An isoleucine does double duty on the surface of a cyclase from Maribellus, the target here. It sits on a strand beside a stretch of helix, offering its side chain to a binder's nonpolar groups and its backbone to a hydrogen bond. The binder is a nanobody, numbered sequentially along its chain. All structures and binding effects below are computed rather than measured, and may be mistaken.

The target sequence, possibly a single domain: MIASFVKHKVDNFEAWKKVYEEFSKVRKEKGVIGASVLQEISDPETVIVVHEFDNLDVASRFFESEELKNAMKNAGVQGQPEIWIGNVKERTPF

The starting nanobody: QVQLVESGGGLVQPGRSLRLSCAASGYDISGSMVAWYRQAPGKQRELVASINSSGNTVYADSVKGRFTISRDNGKNTVYLQMNSLKPEDTAVYYCNVILEGYWGQGTQVTVSS

Predicted complex (target, then binder):
């Protein structure tokens, strides 16, 4: 299992979140199997999006998709996103 | 105008090395995640390696231990050092700025005896 962490600034959190929610069906179709949205505590217009994927190939296809590129433009994402990708080695539900 | 230009491809024998370069102009890639993808004839494009803005790297299992991605932000360039090349590494190699959608035109790598 792969998790991606994408941190980016947005013009307005609520406007971004609306576009993000509208993209839900496409995320599922593109192989996102889990998602979390974090708002940075000290900056409401900085968002960290966590997506989970079965493997690296699925994740990389999601990142290269035209649908995602268009959604990010529509959502008011600013600047260059910071991105981390890792293997999920442990997840503890407690 | 944003432009990514790959270079360094060619025809090599198995076991040899190549170094690919992806030079960017019109866009500062120092804050970006940059990746190398490859596409063999009749196959889907696949991720080979990526490097984020902090220098952390990800590799496909098929190239791990043989390929090394690196960046030189002073030259606005990303590299792929390809060692111990195999015939299955034959493909067009593309660089991409992840989530920004900028792609190069590609450089051909052919590994054949």
């Amino acid at each position: 299992m792969i998790a991606s962490f994408v941190k980016h600034k947005v013009d307005n959190f609520e406007a971004w979140k609306k576009v993000y929610e509208e993209f839900s069906k496409v995320r599922k179709e593109k192989g996102v199997i889990g998602a979390s949205v974090l708002q940075e505590i000290s900056d409401p217009e900085t968002v960290i999006v966590v997506h989970e994927f079965d493997n690296l190939d699925v994740a990389s296809r999601f990142f290269e998709s035209e649908e995602l590129k268009n959604a990010m433009k529509n959502a008011g994402v600013q600047g260059q996103p910071e991105i981390w990708i890792g293997n999920v080695k442990e997840r503890t539900p407690f | 105008q944003v432009q990514l230009v790959e270079s360094g491809g060619g025809l090599v024998q198995p076991g040899r090395s190549l170094r690919l370069s992806c030079a960017a102009s019109g866009y500062d890639i120092s804050g970006s995640m940059v990746a190398w993808y490859r596409q063999a004839p009749g196959k889907q494009r696949e991720l080979v390696a990526s490097i984020n803005s902090s220098g952390n790297t990800v590799y496909a299992d098929s190239v791990k231990g043989r390929f090394t991605i690196s960046r030189d932000n002073g030259k606005n360039t990303v590299y792929l050092q390809m060692n111990s090349l195999k015939p299955e590494d034959t493909a067009v190699y593309y660089c991409n700025v992840i989530l920004e959608g900028y792609w190069g035109q590609g450089t051909q790598v052919t590994v054949s005896s």

That isoleucine is the target's Ile83. With Phe63 and their nonpolar neighbours, it receives Ile98 and Leu99 from the nanobody's CDR3 loop. CDR1 meets the target's loop at Gln80, CDR2 meets the strand, and the framework leans against the helix around Ser60, Arg61 and Glu64. Each variant is built on, and compared with, the best design so far, called the parent. Replacements are always in the nanobody.

## Variant 1: N52M + L99V + E100W

Asn52 in CDR2 hydrogen-bonds to the backbone of the target's Ile83. Leu99 nestles among the target's Val6, Phe63, Leu68, Met72, Pro81 and Ile83, while Glu100 only grazes Lys69 and the Gly79 to Pro81 loop. N52M + L99V + E100W yields a far looser predicted binder.

No reliable binding geometry emerges. Methionine cannot reproduce asparagine's hydrogen bond and valine has less reach than leucine, so either could be responsible, as could the bulky tryptophan.

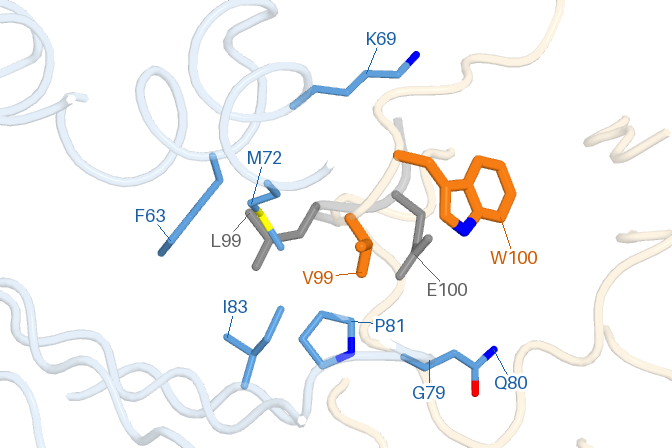
L99V and E100W, laid onto the parent's pose near the target's Phe63, Met72 and Ile83, with old side chains gray, new ones orange and target residues blue. The close-ups each come from a single predicted structure, whose polar contacts are dashed; some don't hold up in repeat predictions, and the text doesn't count them.

## Variant 2: S53Y + Y59L

Both CDR2 residues are peripheral, with Ser53 brushing the target's Glu82 and Tyr59 its Leu56. The S53Y + Y59L variant is predicted to bind much less tightly than the parent.

It cannot be placed on the target with confidence, which such faint original contacts do not explain. The replacements may disturb the shape of CDR2 itself.

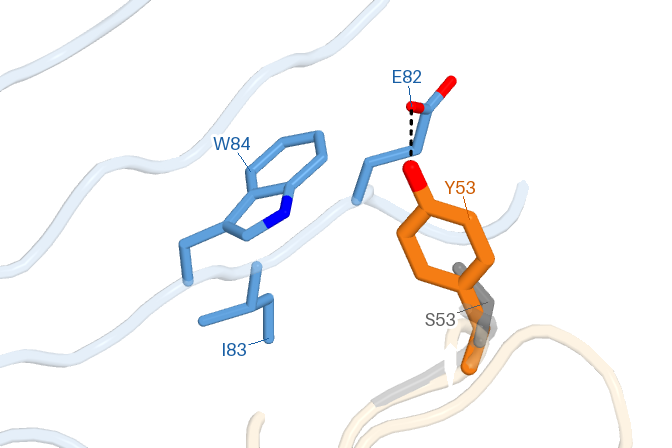
S53Y beside the target's Glu82, Ile83 and Trp84.

## Variant 3: D28A + S32H

In CDR1, Ser32 and the backbone of Asp28 both hydrogen-bond to the target's Gln80. Were the nanobody to take on D28A + S32H, the expected result would be a loss of binding.

His32 keeps a hydrogen bond and lies against Gln80, but Ala28 and the nanobody's Tyr27 lose hold of it. Framework Gln44 also loses its packing against the target's Arg61. The gain at position 32 seems too small to cover these losses.

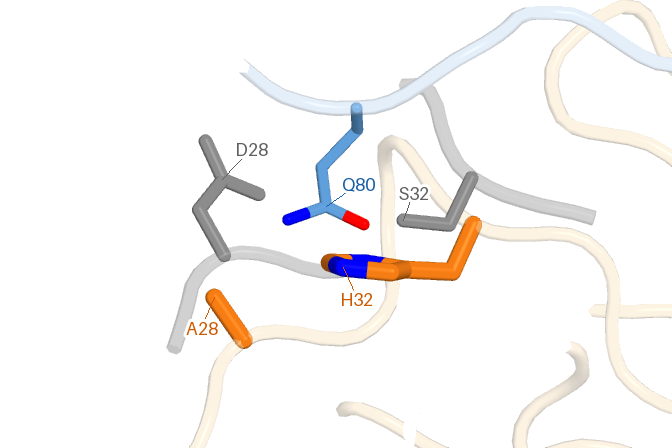
D28A and S32H around the target's Gln80.

## Variant 4: I98V

Ile98 rests against the target's Phe63 and Ile83. In the model, I98V appears to improve binding, and this variant becomes the parent.

Valine keeps both partners with one carbon fewer, and an unfavorable approach between the nanobody's Glu46 and the target's Asp57, both negative, disappears. Perhaps the smaller branched side chain lets the nanobody settle more comfortably.

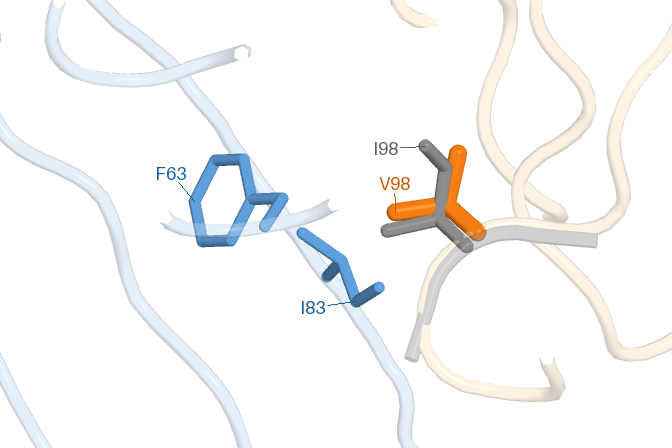
I98V against the target's Phe63 and Ile83.

## Variant 5: N52G + G101R

Asn52 bonds to the target's backbone at Ile83, and Gly101 in CDR3 is just within reach of its Lys69. N52G + G101R gives a much weaker predicted binder.

The complex has no dependable pose. Glycine removes the hydrogen-bonding side chain, while arginine brings positive charge toward a lysine, and either could be costly.

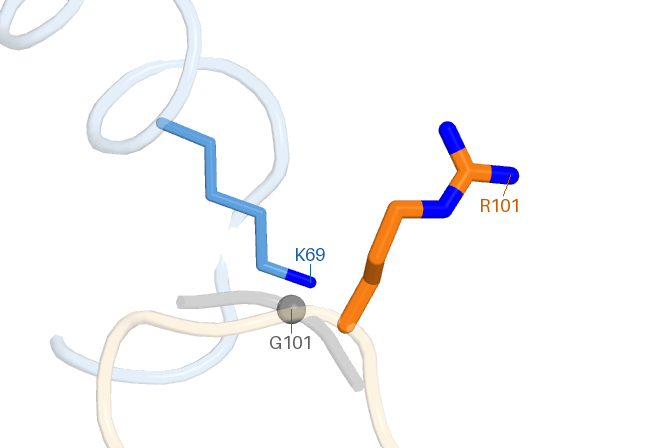
G101R near the target's Lys69.

## Variant 6: N52Y + Y59R + E100K

Alongside Asn52 and its bond to the target strand, this changes Tyr59 and Glu100, which skim the target at Leu56 and around Lys69, respectively. The N52Y + Y59R + E100K variant is expected to bind far less tightly.

Again the placement is uncertain. Methionine, glycine and tyrosine at position 52 have all gone with this result, suggesting that asparagine's short amide matters, although each came with other replacements.

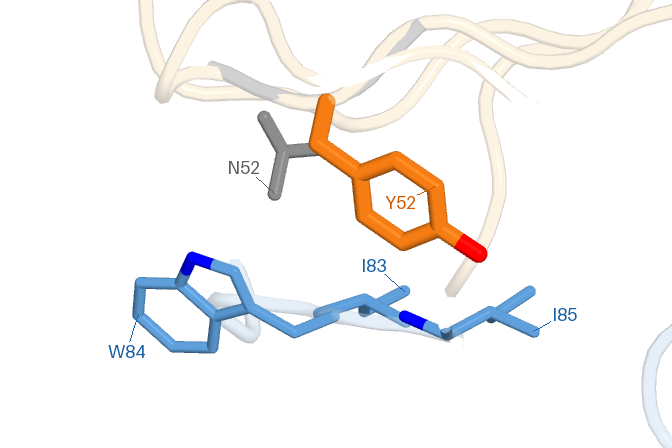
N52Y, laid onto the parent's pose beside the target's Ile83, Trp84 and Ile85.

## Variant 7: Y27F + V58S

Tyr27 lies against the target's Gln80 and hydrogen-bonds to it, while Val58 covers the target's Leu56 and Ile85. With Y27F + V58S, the predicted result is a large loss of binding.

Phe27 keeps the packing but has no hydroxyl for the bond. Ser58 makes no lasting contact, and framework Tyr37 loses its bond to the target's Ser60 backbone. A small polar group is probably a poor cover for two aliphatic side chains.

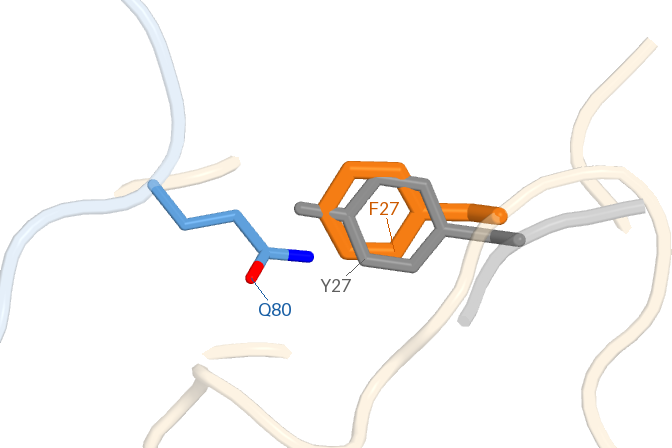
Y27F next to the target's Gln80.

## Variant 8: S32N + N56S

Ser32 hydrogen-bonds to the target's Gln80, and Asn56 in CDR2 lightly touches its Trp84 and Ile85. S32N + N56S appears to strengthen predicted binding, so both replacements are carried forward.

Asn32 keeps the bond and adds packing against Gln80, whereas Ser56 has no stable partner. Tyr27 loses its grip on Gln80, and Val58 slips off Ile85. The fuller contact at position 32 may help, but the contacts give no clear account of the gain.

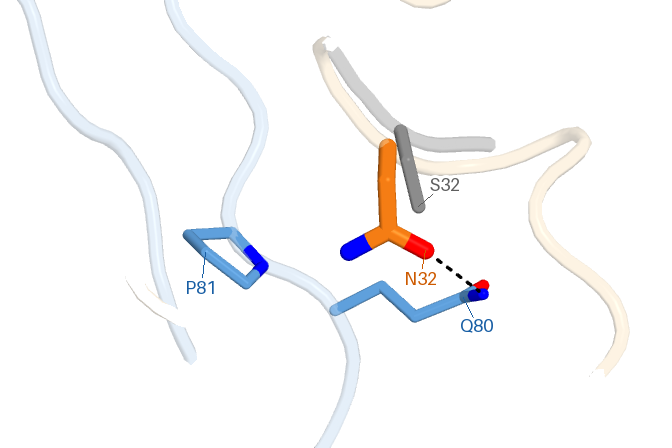
S32N with the target's Gln80 and Pro81.

## Variant 9: V58A

In this parent, Val58 sits against the target's Leu56. V58A yields a looser binder in the prediction.

Alanine hardly reaches Leu56, and Tyr27's return to Gln80 does not compensate. Together with the earlier serine, this suggests that position 58 needs enough nonpolar bulk to meet the leucine.

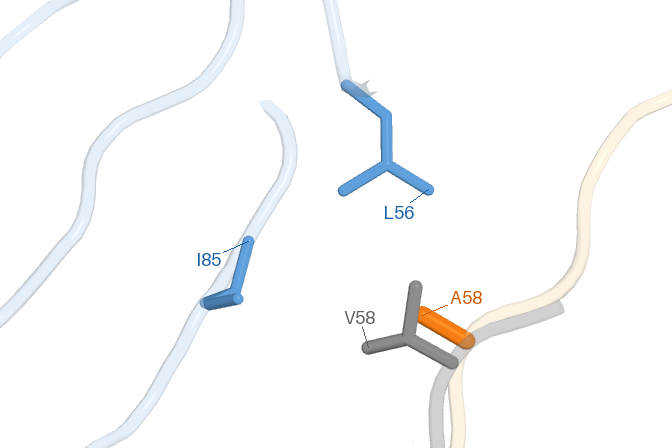
V58A facing the target's Leu56 and Ile85.

## Variant 10: D28T + N32G + V98I

Asp28, through its backbone, and Asn32 both hold the target's Gln80, while Val98 contacts Phe63 and Ile83. The D28T + N32G + V98I variant is modelled as binding much less tightly.

Thr28 keeps the backbone bond and Ile98 the same partners, but Gly32 gives up both its bond and its packing. Tyr27 bonding to Gln80 and Glu100 meeting Pro81 do not rescue it. The missing side chain at 32 and the return to the less favored isoleucine probably both contribute.

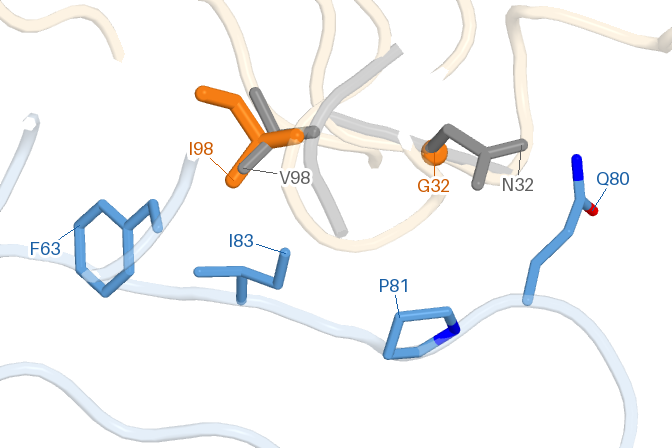
N32G and V98I with the target's Phe63, Gln80, Pro81 and Ile83.

## Variant 11: L99F

Leu99 fills the nonpolar pocket lined by the target's Val6, Phe63, Leu68, Met72, Pro81 and Ile83. Were it replaced as L99F, predicted binding would fall sharply.

Phenylalanine keeps most of those neighbours but misses Val6, while Tyr27 regains a bond to Gln80. A broad, flat ring may be unable to follow the pocket as leucine's branched tip does, so greasiness alone seems insufficient.

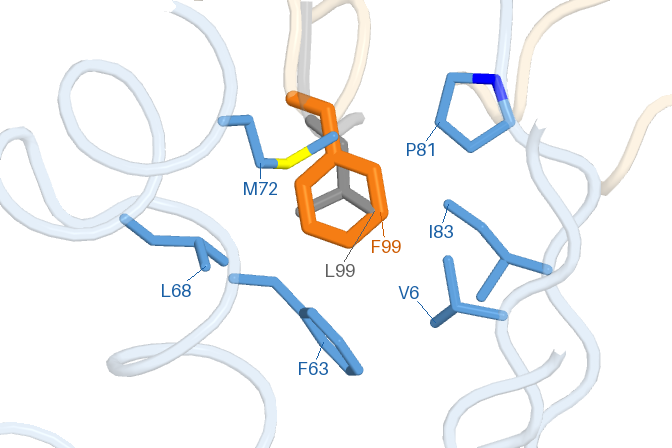
L99F among the target's Val6, Phe63, Leu68, Met72, Pro81 and Ile83.

## Variant 12: Y27R

Tyr27 now only brushes the target's Gln80. Y27R appears to have essentially no effect on computed binding, and the parent stays.

Arg27 is equally detached, and Glu100 picks up contact with the target's Pro81. In this parent, position 27 probably lies too far out for its chemistry to matter much.

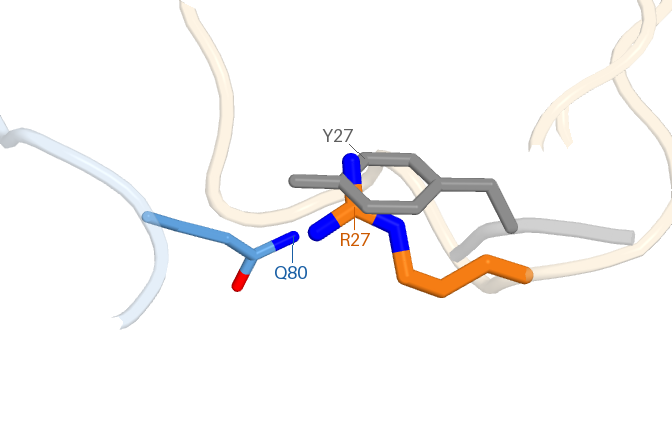
Y27R near the target's Gln80.

## Variant 13: V98P

Val98 lies against the target's Phe63 and Ile83, just before the pocket-filling Leu99. V98P yields a far weaker predicted binder.

No trustworthy pose is found. Proline is close to valine in size, but it constrains the backbone and lacks an amide hydrogen, which could distort CDR3 and displace Leu99.

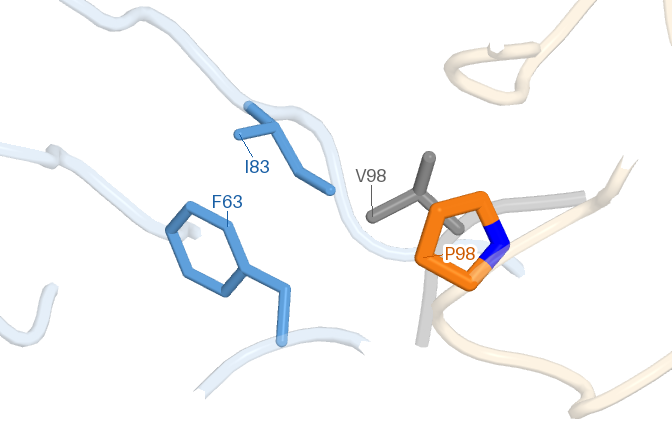
V98P, laid onto the parent's pose by the target's Phe63 and Ile83.

## Variant 14: G31N + N32A + V98F

Gly31 skims the target's Gln80 and Pro81, Asn32 bonds to Gln80, and Val98 meets Phe63 and Ile83. The G31N + N32A + V98F variant is predicted to bind far less tightly.

Asn31 stays marginal, Ala32 scarcely reaches Gln80, and Asp28 loses its bond there, although Tyr27 re-engages. Phe98 keeps valine's partners. A weakened CDR1 and crowding at position 98 are both plausible causes.

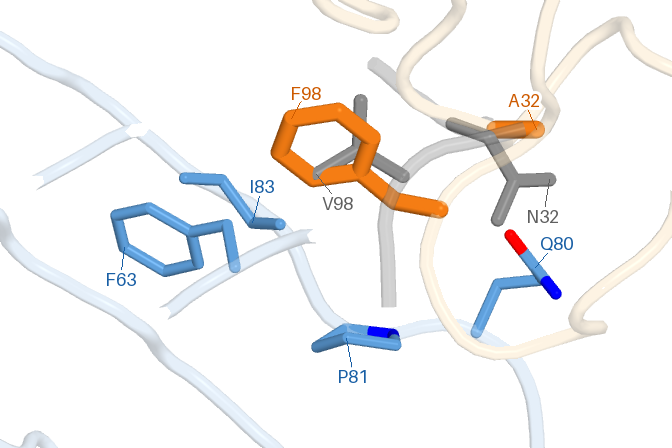
N32A and V98F with the target's Phe63, Gln80, Pro81 and Ile83.

## Variant 15: N32Q + S54H + G101Y

Asn32 holds the target's Gln80, while Ser54 and Gly101 make only glancing contact with its Trp84 and Lys69, respectively. Were the nanobody to adopt N32Q + S54H + G101Y, the predicted result would be better binding. This becomes the parent.

Gln32 rests on Gln80 without the hydrogen bond. His54 bonds to Glu82 and lies against Trp84. Tyr101 bonds to the target's backbone at Phe63 and Lys69 and sits against Glu64 and Lys69. Elsewhere, Val58 recovers Ile85, and Glu100 meets Gly79 and bonds to the Gln80 backbone.

Asp28 and Tyr37 lose their hydrogen bonds, and Leu99 loses Leu68. The two new rings likely outweigh this by adding both surface and hydrogen bonds at the rim, though no replacement can be credited alone.

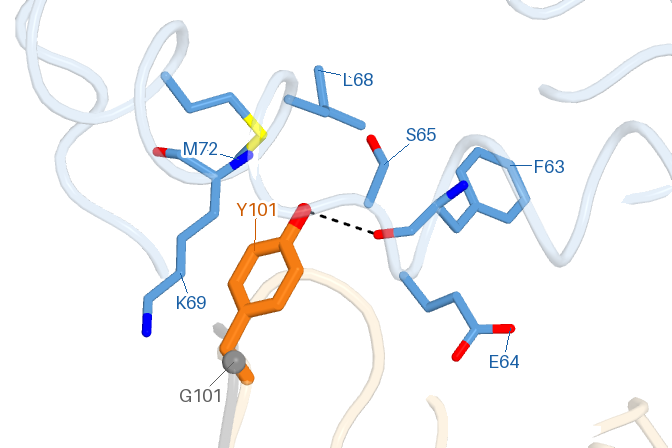
G101Y beside the target's Phe63, Glu64, Leu68 and Lys69.

## Variant 16: H54R + V98F

His54 engages the target's Glu82 and Trp84, and Val98 its Phe63 and Ile83. H54R + V98F appears to impair modelled binding severely.

The pose becomes unreliable. Arginine could in principle pair with Glu82, but it is much longer than histidine. Phenylalanine at 98 has now accompanied two large losses, which fits a cramped site without proving it.

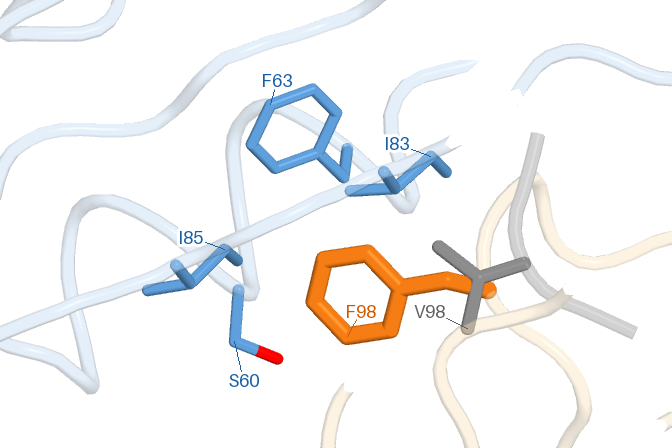
V98F among the target's Ser60, Phe63, Ile83 and Ile85.

## Variant 17: Q32M + V58F + V98S

Gln32 leans on the target's Gln80, Val58 on Leu56 and Ile85, and Val98 on Phe63 and Ile83. Q32M + V58F + V98S yields a much looser predicted binder.

The model finds no convincing arrangement. Serine puts a hydroxyl against a nonpolar patch and phenylalanine may overfill the space at 58, but their effects cannot be separated from methionine's.

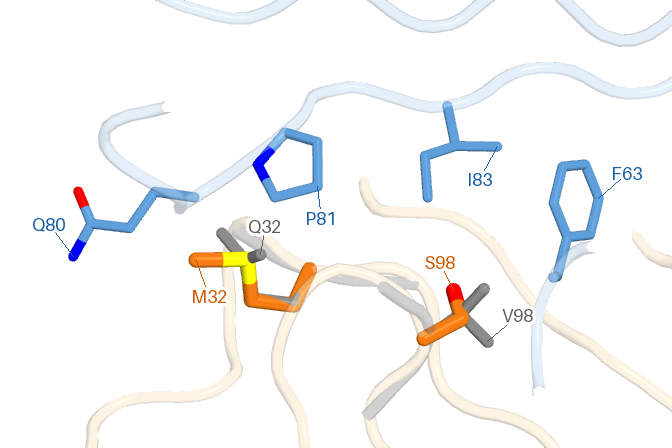
Q32M and V98S, laid onto the parent's pose near the target's Phe63, Gln80, Pro81 and Ile83.

## Variant 18: Q32S + H54Y + S56N

Gln32 contacts the target's Gln80, His54 bonds to Glu82, and both His54 and Ser56 lie against Trp84. The Q32S + H54Y + S56N variant is expected to bind about as tightly as the parent, which is retained.

Tyr54 reproduces histidine's contacts, and Asn56 stays against Trp84. Ser32 and the Asp28 backbone bond to Gln80, while Glu100 shifts its packing from Gly79 to Gln80. These look like interchangeable ways of covering the same surface.

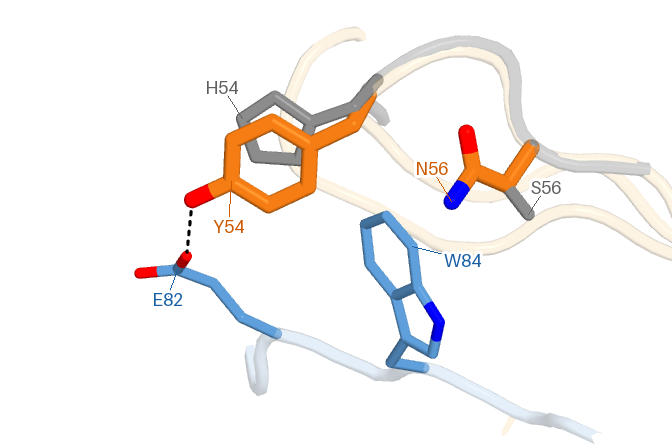
H54Y and S56N with the target's Glu82 and Trp84.

## What this target wants

The best design is variant 15, which differs from the start by S32Q + S54H + N56S + I98V + G101Y. It has a confidently modelled interface and is predicted to bind far better than the starting nanobody.

Its sequence: QVQLVESGGGLVQPGRSLRLSCAASGYDISGQMVAWYRQAPGKQRELVASINSHGSTVYADSVKGRFTISRDNGKNTVYLQMNSLKPEDTAVYYCNVVLEYYWGQGTQVTVSS

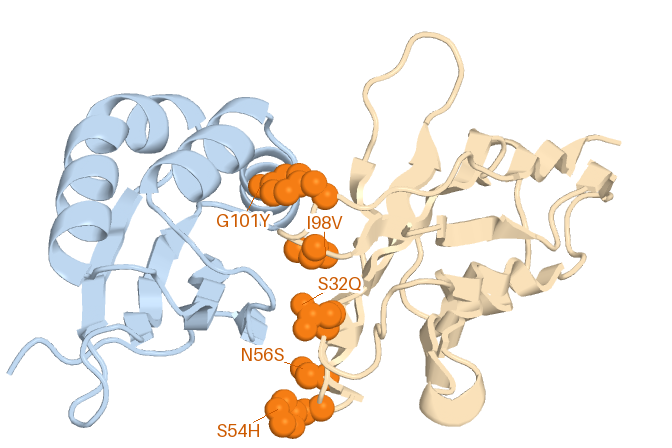
The final complex, with the target pale blue, the nanobody pale orange and side chains that differ from the start as orange spheres.

The predictions favor compact, branched nonpolar side chains at the core: valine at 98 against the target's Phe63 and Ile83, leucine at 99 in the neighbouring pocket, and valine at 58 over Leu56 and Ile85. They also favor keeping Asn52 for the target strand's backbone, though it was never replaced alone. Met33 on the strand and framework Gln44, Arg45 and Leu47 on the helix complete the footprint, untested by any replacement.

At the rim, the better-predicted designs carry rings that can also hydrogen-bond: histidine or tyrosine at 54 for the target's Glu82 and Trp84, and tyrosine at 101 near Glu64 and Lys69. Position 32 seems to suit a polar side chain that reaches Gln80, such as serine, asparagine or glutamine.

The clearest things to avoid, by these predictions, are phenylalanine at 99, proline at 98 and alanine at 58, and isoleucine at 98 trails valine. Phenylalanine or serine at 58 or 98, and glycine or alanine at 32, also look unfavorable, though that evidence comes only from combined replacements.